The binder covers a surface made mostly of loops, together with parts of two helices, on an acetyltransferase from Brevundimonas sp. The site mixes glycines, exposed hydrophobic side chains and charged groups, and it extends to the C-terminal end of the target sequence shown, which may be one domain of the protein. All structures and binding outcomes here come from computation, and none is measured.

Target sequence: MRIAILGTGALAREVAALALDQVGAEAADVGEPVVFVPRDAADVAPLAGHSLRALAELEDDRELVIAVGDPALRRRIAEGEAAGRRFATVMADTARRRGRSDIGEGAVLCDGVVVTDDVRIGRHFLANPHACVMHDCVIGDFVTLAPGAIVNGNVEIGDGAYIGAGAVIKQGAPGRAMRIGPGAVVGMGAVVTRDVPAGETVVGNPARPLKR

The starting design is a helical minibinder of 68 residues: VTENEFARALEMLYVFGNDDLDSSDRREYEDKVLEYAKEEFSDEEYAQAREYIDEGDYEALFELFDNQ

Predicted starting complex, target first:
């Protein structure tokens, strides 16, 4: 197994370490088990002990993972420059998927992430350390959970939403989910007690729209 | 630039501006903040936003426009 990390920031370095652990003993048997794909002008110097390789220079069968936290940018990469490529899921040894969860391709589940029962998650899900997804959630494509984000039960999160570090989403109920709209942004530490419309940014406790 | 686009740009710069954004995406968010600020905020706030952006101080930039 060989993995390429699209991105060169701090998250990319964290994901590279998880990816190398996931390759495991096979890493000794392959050349360059993990490489980075830079998005800006190429830097030839190794990053965190791994080579940088242009996307066009990669083997066709090398699996990619997009280590970019911004949901809109991650979608643009996946559907643009990386369209038609194969994507790996990178999951930390300490992450837990419990029960009947379904998670799409290209996911990143960092250390301490918990996904519980009856959860459906789309493509390119990114869960930072200690993010939590409780029962009966439906999560779209390209959603980012920042560190320590808590998604309580019966919550629906639309495509491309960003849930900020330490934010808490109040639980919904069977048949009446709490809804975070597509492209919505929940600020760091926010406590969301009502639905968030598509594209809206909310902050604070209780969360309210970010306004002047 | 809409209020939602401005708010999103502020948050994304606050979270990712000094690490996970490449230069073109960072500039795009910065431009959205400045365009909205020029139209909707005072000349003093606009000038201060430009200074914070030039310094890469996205926390100060966020706090300039955060009204609680």
């Amino acid at each position: 197994m060989r993995i390429a990390i699209l991105g060169t920031g701090a998250l990319a370095r964290e994901v590279a370490a998880l990816a190398l652990d996931q390759v495991g003993a096979e890493a000794a048997d392959v050349g360059e088990p993990v490489v980075f794909v830079p998005r800006d002008a190429a830097d030839v110097a190794p990053l965190a002990g791994h080579s940088l390789r242009a996307l066009a220079e990669l083997e066709d069968d090398r699996e990619l993972v997009i280590a970019v936290g911004d949901p809109a940018l991650r979608r643009r990469i996946a559907e643009g420059e990386a369209a038609g490529r194969r994507f790996a899921t990178v999951m930390a040894d300490t992450a837990r998927r419990r029960g009947r969860s379904d998670i799409g391709e290209g996911a990143v589940l960092c250390d301490g992430v918990v996904v519980t029962d009856d959860v459906r998650i789309g493509r390119h899900f990114l869960a930072n350390p200690h993010a939590c997804v409780m029962h009966d959630c439906v999560i779209g494509d390209f959603v980012t959970l920042a560190p320590g984000a808590i998604v309580n039960g019966n919550v629906e999160i639309g495509d491309g939403a960003y849930i900020g570090a330490g934010a808490v989403i109040k639980q919904g109920a069977p048949g009446r989910a709490m809804r975070i709209g597509p492209g919505a942004v929940v600020g760091m530490g926010a406590v969301v007690t009502r639905d968030v419309p598509a594209g809206e940014t909310v902050v604070g406790n209780p969360a309210r729209p970010l306004k002047r | 630039v809409t209020e939602n686009e401005f708010a999103r740009a502020l948050e994304m710069l606050y979270v990712f501006g000094n690490d996970d954004l490449d230069s073109s995406d960072r500039r795009e968010y910065e431009d959205k903040v400045l365009e909205y600020a020029k139209e909707e905020f005072s000349d003093e706030e606009y000038a201060q936003a430009r200074e914070y952006i030039d310094e890469g101080d996205y926390e100060a930039l966020f706090e300039l426009f955060d009204n609680q």

In the starting model, the binder's first helix lies across target Y162 and V185. The following loop and second helix meet target A10, R39, D70, L73 and R76, while the binder's C-terminal end sits beside target L210, K211 and R212. Each variant carries one edit and is compared with the template, the best design so far, which is initially the starting design.

The first variant is R8L, in the binder's first helix. R8 forms a salt bridge with target D70, donates a hydrogen bond to the backbone of target G183 and rests against V185. The variant is predicted to bind worse. It has no reliable pose to inspect, but leucine can make neither polar interaction, so hydrophobic contact alone is probably too little here.

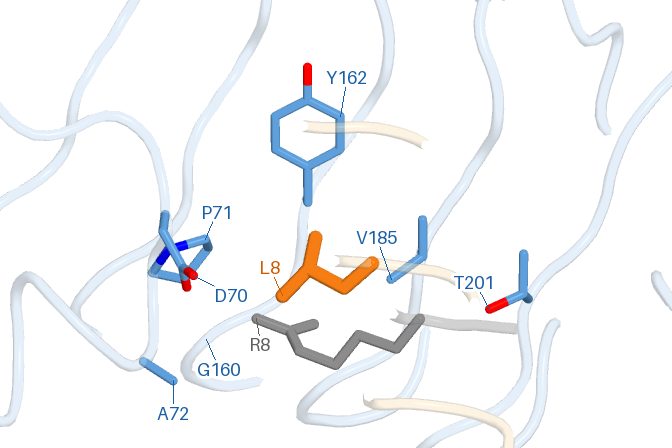
R8L near target D70, Y162 and V185, with the old side chain in gray, the new one in orange and target residues in blue. Dashes in these pictures mark polar contacts in a single prediction; the description keeps to bonds found in a majority of the models.

S23R places a long, positive side chain in the second helix, where the serine only grazes target D40. The score is essentially unchanged. R23 makes no consistent contact with the target, so the nearby opposite charge does not yield a lasting salt bridge.

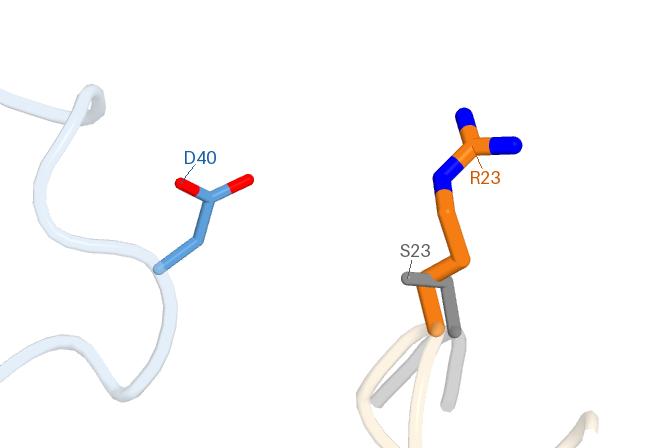
S23R beside target D40.

V15L lengthens a first-helix side chain that packs against target Y162. The predicted effect is negative, and the model cannot place this variant with confidence. Both residues are hydrophobic, which suggests a matter of shape: the compact valine may fit against the ring where leucine crowds it.

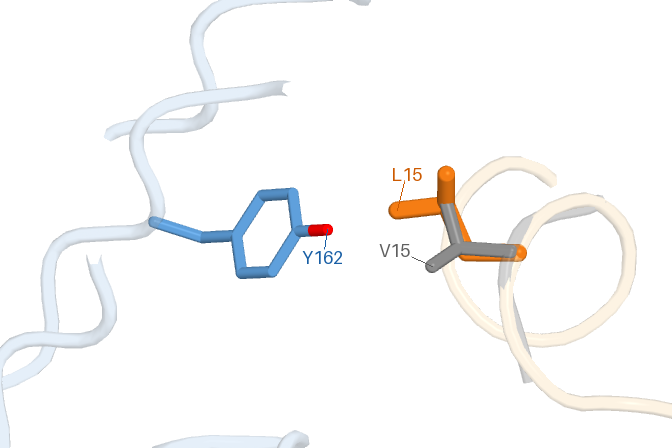
V15L beside target Y162.

One position along, F16 lies against target G69, D70 and Y162, and F16K exchanges its ring for a flexible, charged chain. This variant is far inferior by the score, with no trustworthy pose. Lysine could in principle pair with D70, but that apparently cannot replace a broad, flat surface resting on a glycine and a tyrosine.

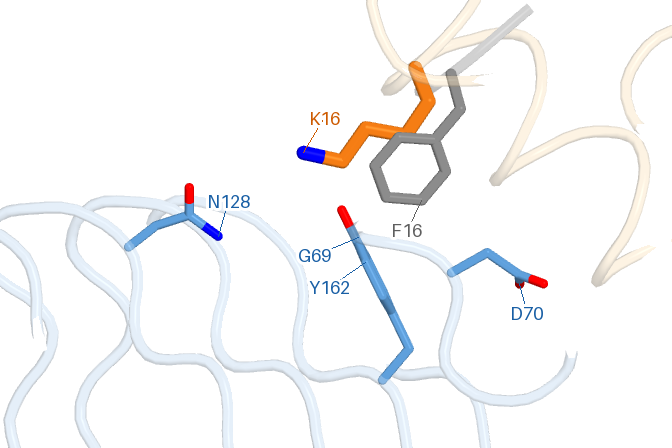
F16K with target G69, D70, N128 and Y162.

N4Y puts an aromatic ring near the binder's N-terminus, where the asparagine brushes target A198, G199 and E200. Predicted binding is worse, and the placement of the binder becomes uncertain. The slight original contacts do not explain the loss, though tyrosine may be too bulky beside this loop.

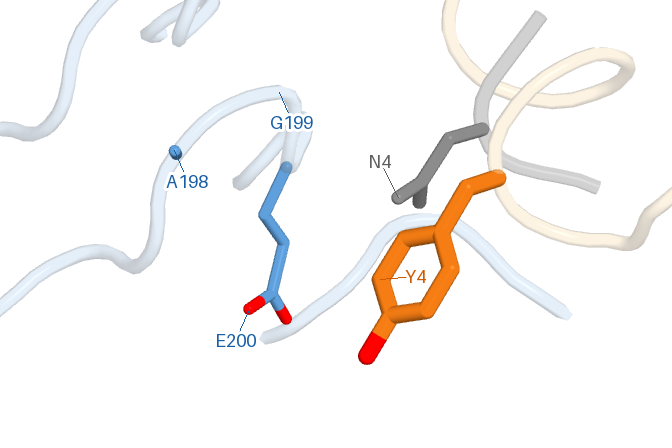
N4Y beside target A198, G199 and E200.

In the second helix, Y29 both packs on target D70 and hydrogen-bonds to it. Y29A cuts the side chain back to a methyl group. The predicted effect is strongly negative, and no dependable pose emerges. The tyrosine likely helps anchor this helix, although removing ring and hydroxyl together leaves their separate contributions unknown.

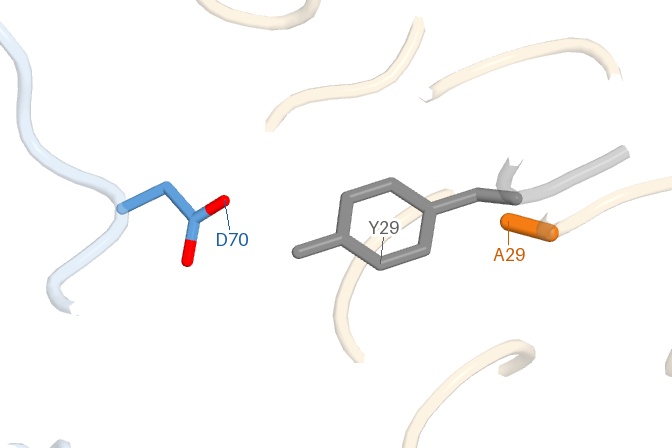
Y29A beside target D70.

F62M replaces a fourth-helix ring that hardly reaches target L210. The variant scores about level with the template. M62 packs on L210, while binder A7 loses its contact with target T201. The flexible methionine seems an acceptable neighbor for the leucine, without offering a net advantage.

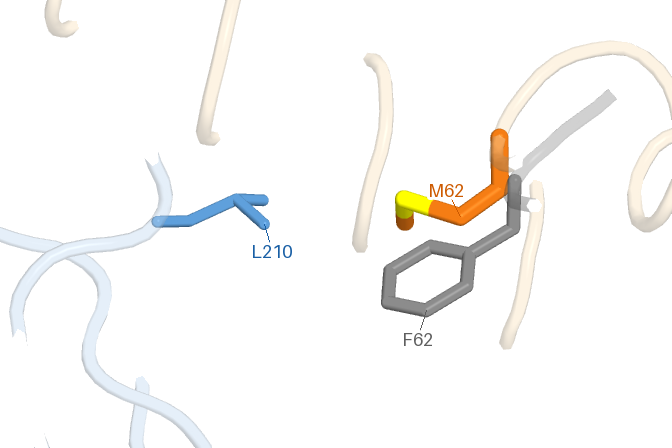
F62M beside target L210.

M12K introduces a charge in the first helix, where methionine packs among target D70, Y162 and V185. The variant is inferior by the score, and its binding geometry is unresolved. Lysine is similar in length, so the likely cost is putting a charged group, which prefers water, against the tyrosine and valine.

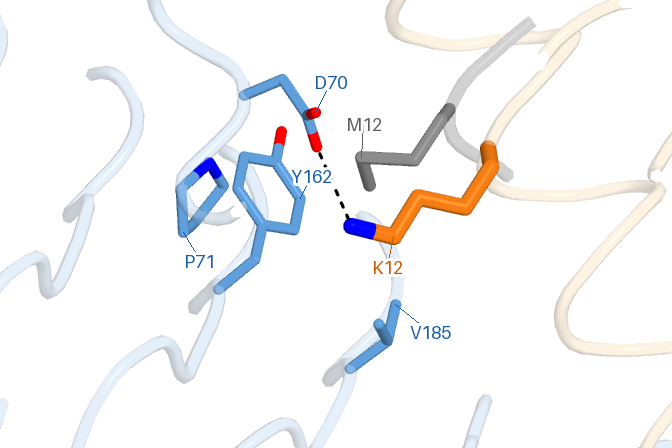
M12K among target D70, P71, Y162 and V185.

S23D gives an acidic side chain to the binder position that skims target D40. The predicted effect is neutral. D23 touches D40 just as lightly as serine does. Since neither charge shifts the outcome, this position probably faces mostly solvent in the current template.

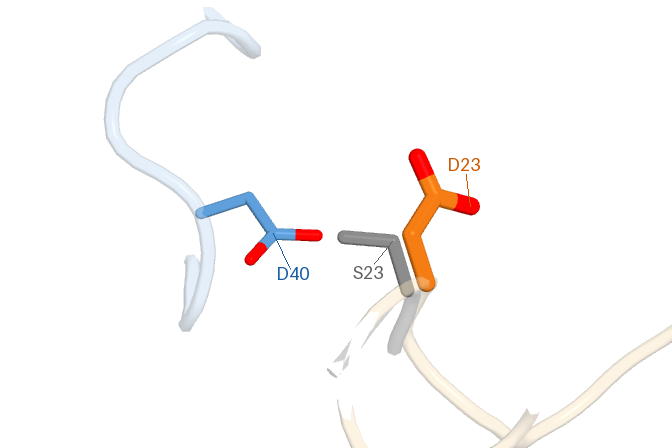
S23D beside target D40.

N4L swaps the asparagine at the edge of target A198, G199 and E200 for a hydrophobic residue of similar size. The variant is predicted to bind about as well as the template. L4 keeps the same faint contacts, and target T201 now meets binder E11 in place of A7. The asparagine's amide therefore appears dispensable.

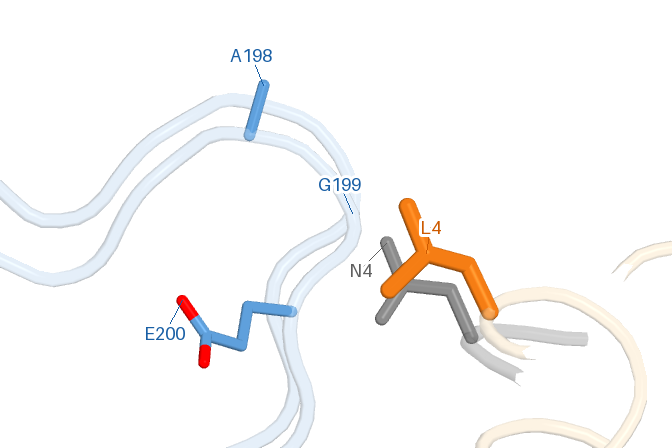
N4L beside target A198, G199 and E200.

F16A removes the binder ring that covers target G69, D70 and Y162, leaving a small, uncharged residue. It is predicted to bind worse, and no convincing pose is found. With both alanine and lysine unfavorable, the ring's packing probably matters in itself. The larger loss with lysine may reflect an added cost of burying charge.

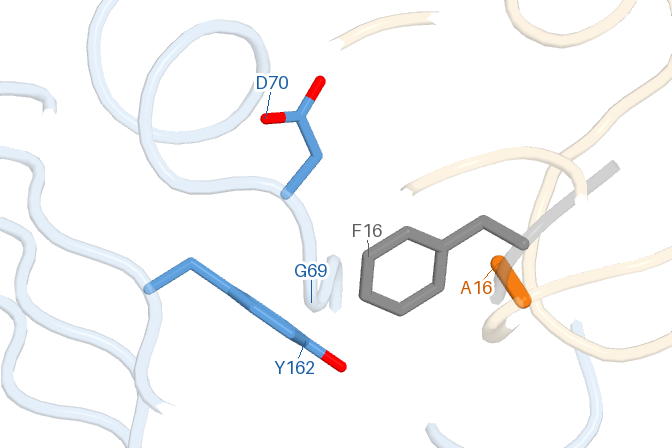
F16A with target G69, D70 and Y162.

In the loop after the first helix, binder D22 packs against target R39 and forms a salt bridge with it. D22W substitutes tryptophan. The score stays about the same. W22 spreads over target R39, D40, L73 and I77, and binder L21 gains contact with target D70. The salt bridge is gone, and the wider packing brings no net benefit.

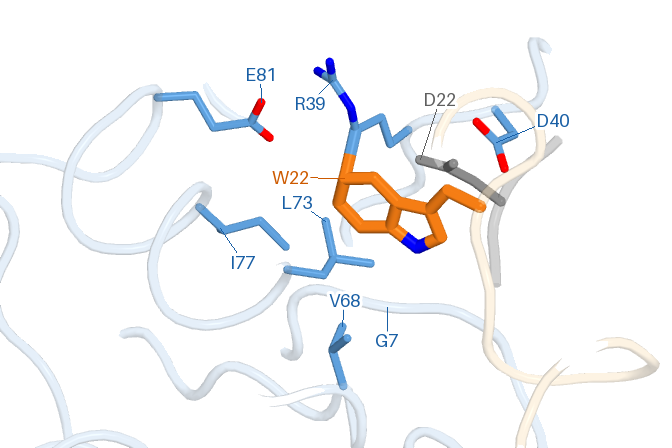
D22W with nearby target residues, including R39, D40, L73 and I77.

Near the binder's C-terminus, D66 makes only glancing contact with target L210, and D66Y replaces it with an aromatic residue. Predicted binding is little changed. Y66 packs on L210 and binder E3 gains a salt bridge to target K211, while binder A7 leaves target T201. These shifts seem to amount to little overall, and the starting design remains the template.

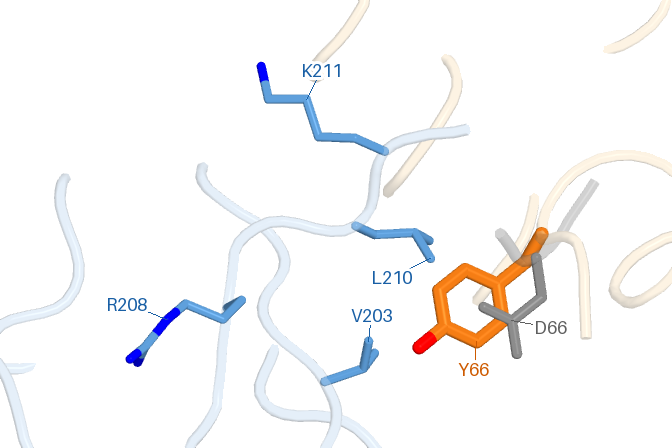
D66Y with target V203, R208, L210 and K211.

N4A shortens the binder side chain that lightly touches target A198, G199 and E200. By the score, it is neither superior nor inferior. A4 grazes only G199, and the contact between binder A7 and target T201 drops out. With alanine and leucine tolerated and tyrosine penalized, position 4 seems to have a size limit but little chemical preference.

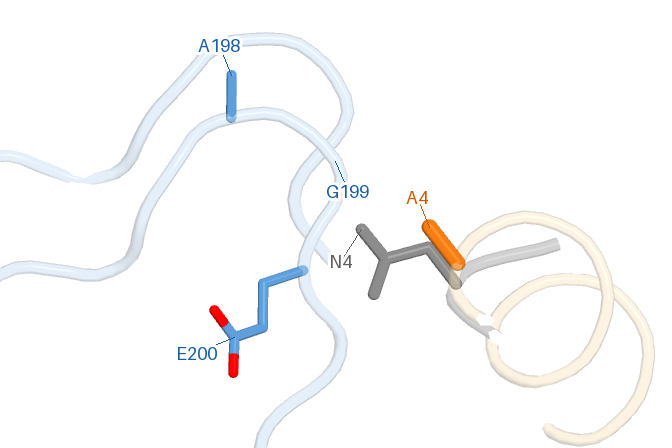
N4A beside target A198, G199 and E200.

D22L replaces the binder aspartate paired with target R39 with a medium-sized hydrophobic residue. There is no clear predicted effect. L22 scarcely touches R39 and adds no packing to compensate. Taken with D22W, this suggests that the salt bridge contributes little, perhaps because water competes for both charges.

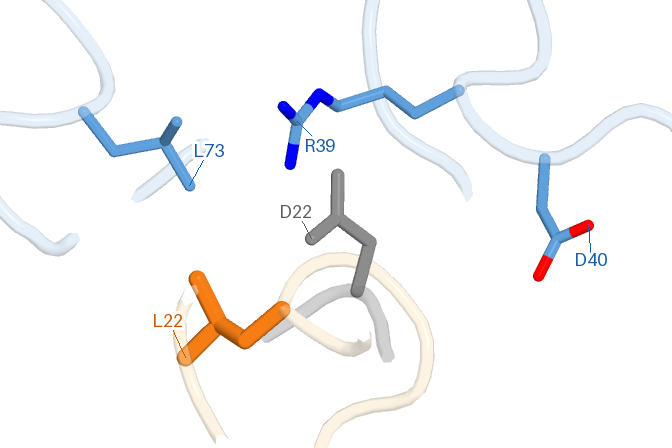
D22L with target R39, D40 and L73.

D25F changes a second-helix aspartate that forms salt bridges with target R39 and R76 and packs on L73. The variant is predicted to bind far better and becomes the template. F25 lies on A72, L73 and R76 of a target helix. Binder L21 gains contact with target D70 and binder E11 with T201, while binder A7 leaves T201 and R8 loses its salt bridge to D70. The likely reason for the gain is that alanine, leucine and the aliphatic stem of arginine form a nonpolar patch, which a ring covers better than a carboxylate does.

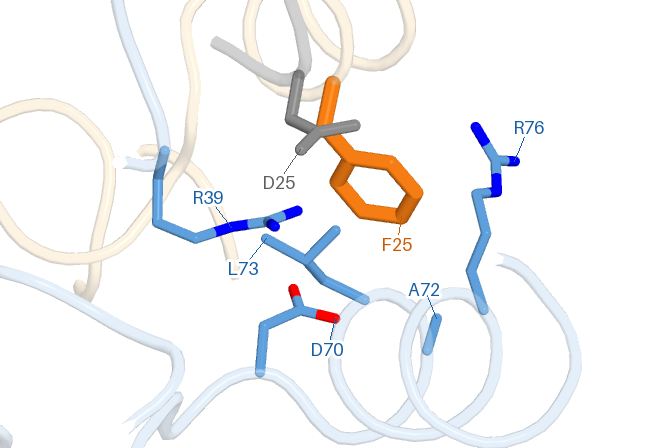
D25F with target R39, D70, A72, L73 and R76.

On the new template, E11V replaces a first-helix glutamate that packs against target V185 and T201. The variant is superior by the score, so the edit is carried forward with D25F. V11 keeps the V185 contact and gives up T201. The glutamate has no salt bridge to the target, and the benefit plausibly comes from removing an unpaired charge beside a hydrophobic residue.

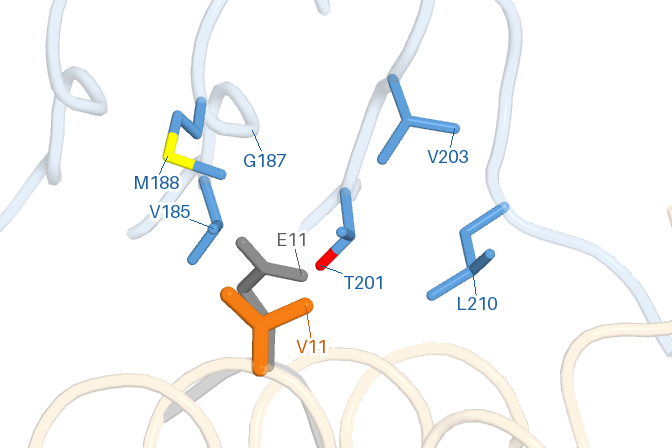
E11V with nearby target residues, including V185, M188 and T201.

D66Y is now made on the template carrying D25F and E11V, where the aspartate still only brushes target L210. The predicted effect is positive, and the edit is kept. Y66 packs along target L210, K211 and R212, whereas in the starting background it packs only on L210. The other edits may position the binder so that the ring also covers the stems of the two basic residues, though the contacts do not establish this.

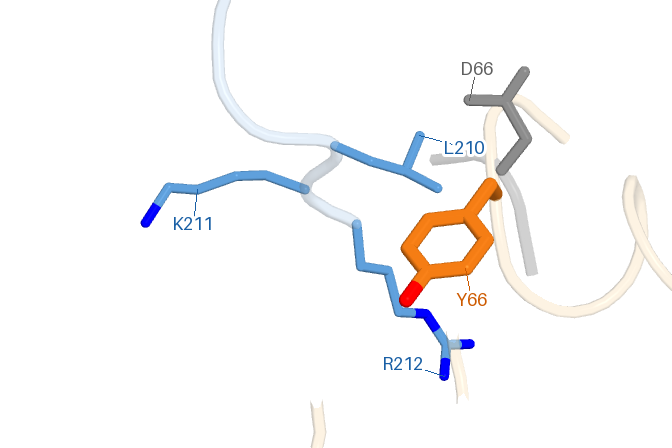
D66Y with target L210, K211 and R212.

The best design overall carries E11V, D25F and D66Y. It is far superior to the start by the score, and its interface is predicted with confidence.

Final sequence: VTENEFARALVMLYVFGNDDLDSSFRREYEDKVLEYAKEEFSDEEYAQAREYIDEGDYEALFELFYNQ

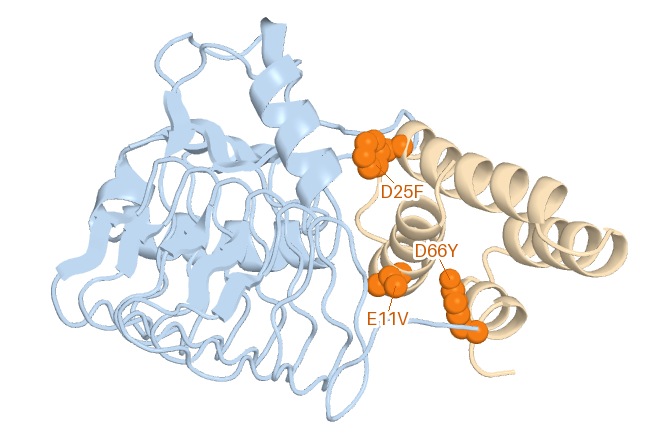
The final complex, with the target in pale blue, the binder in pale orange and the side chains that differ from the start as orange spheres.

For this target, the predictions favor a first helix that fits closely over target Y162 and V185, with small hydrophobic residues at binder positions 11 and 15, methionine at 12 and an aromatic ring at 16. Binder R8 is favored over leucine, probably in part for its hydrogen bond to the target G183 backbone, which persists after the salt bridge is lost. The second helix does best with F25 on target A72, L73 and R76, and with Y29 packed and hydrogen-bonded to target D70. With F25 and V11 present, tyrosine at binder position 66 is favored against target L210, K211 and R212.

The predictions weigh against lysine at binder position 12 or 16, alanine at 16 or 29, leucine at 15 and a bulky ring at 4. Positions 22, 23 and 62 tolerate the edits tried in the starting design, with no gain. Overall, the models favor well-fitted nonpolar and aromatic packing supported by a few specific hydrogen bonds, even at the cost of a salt bridge.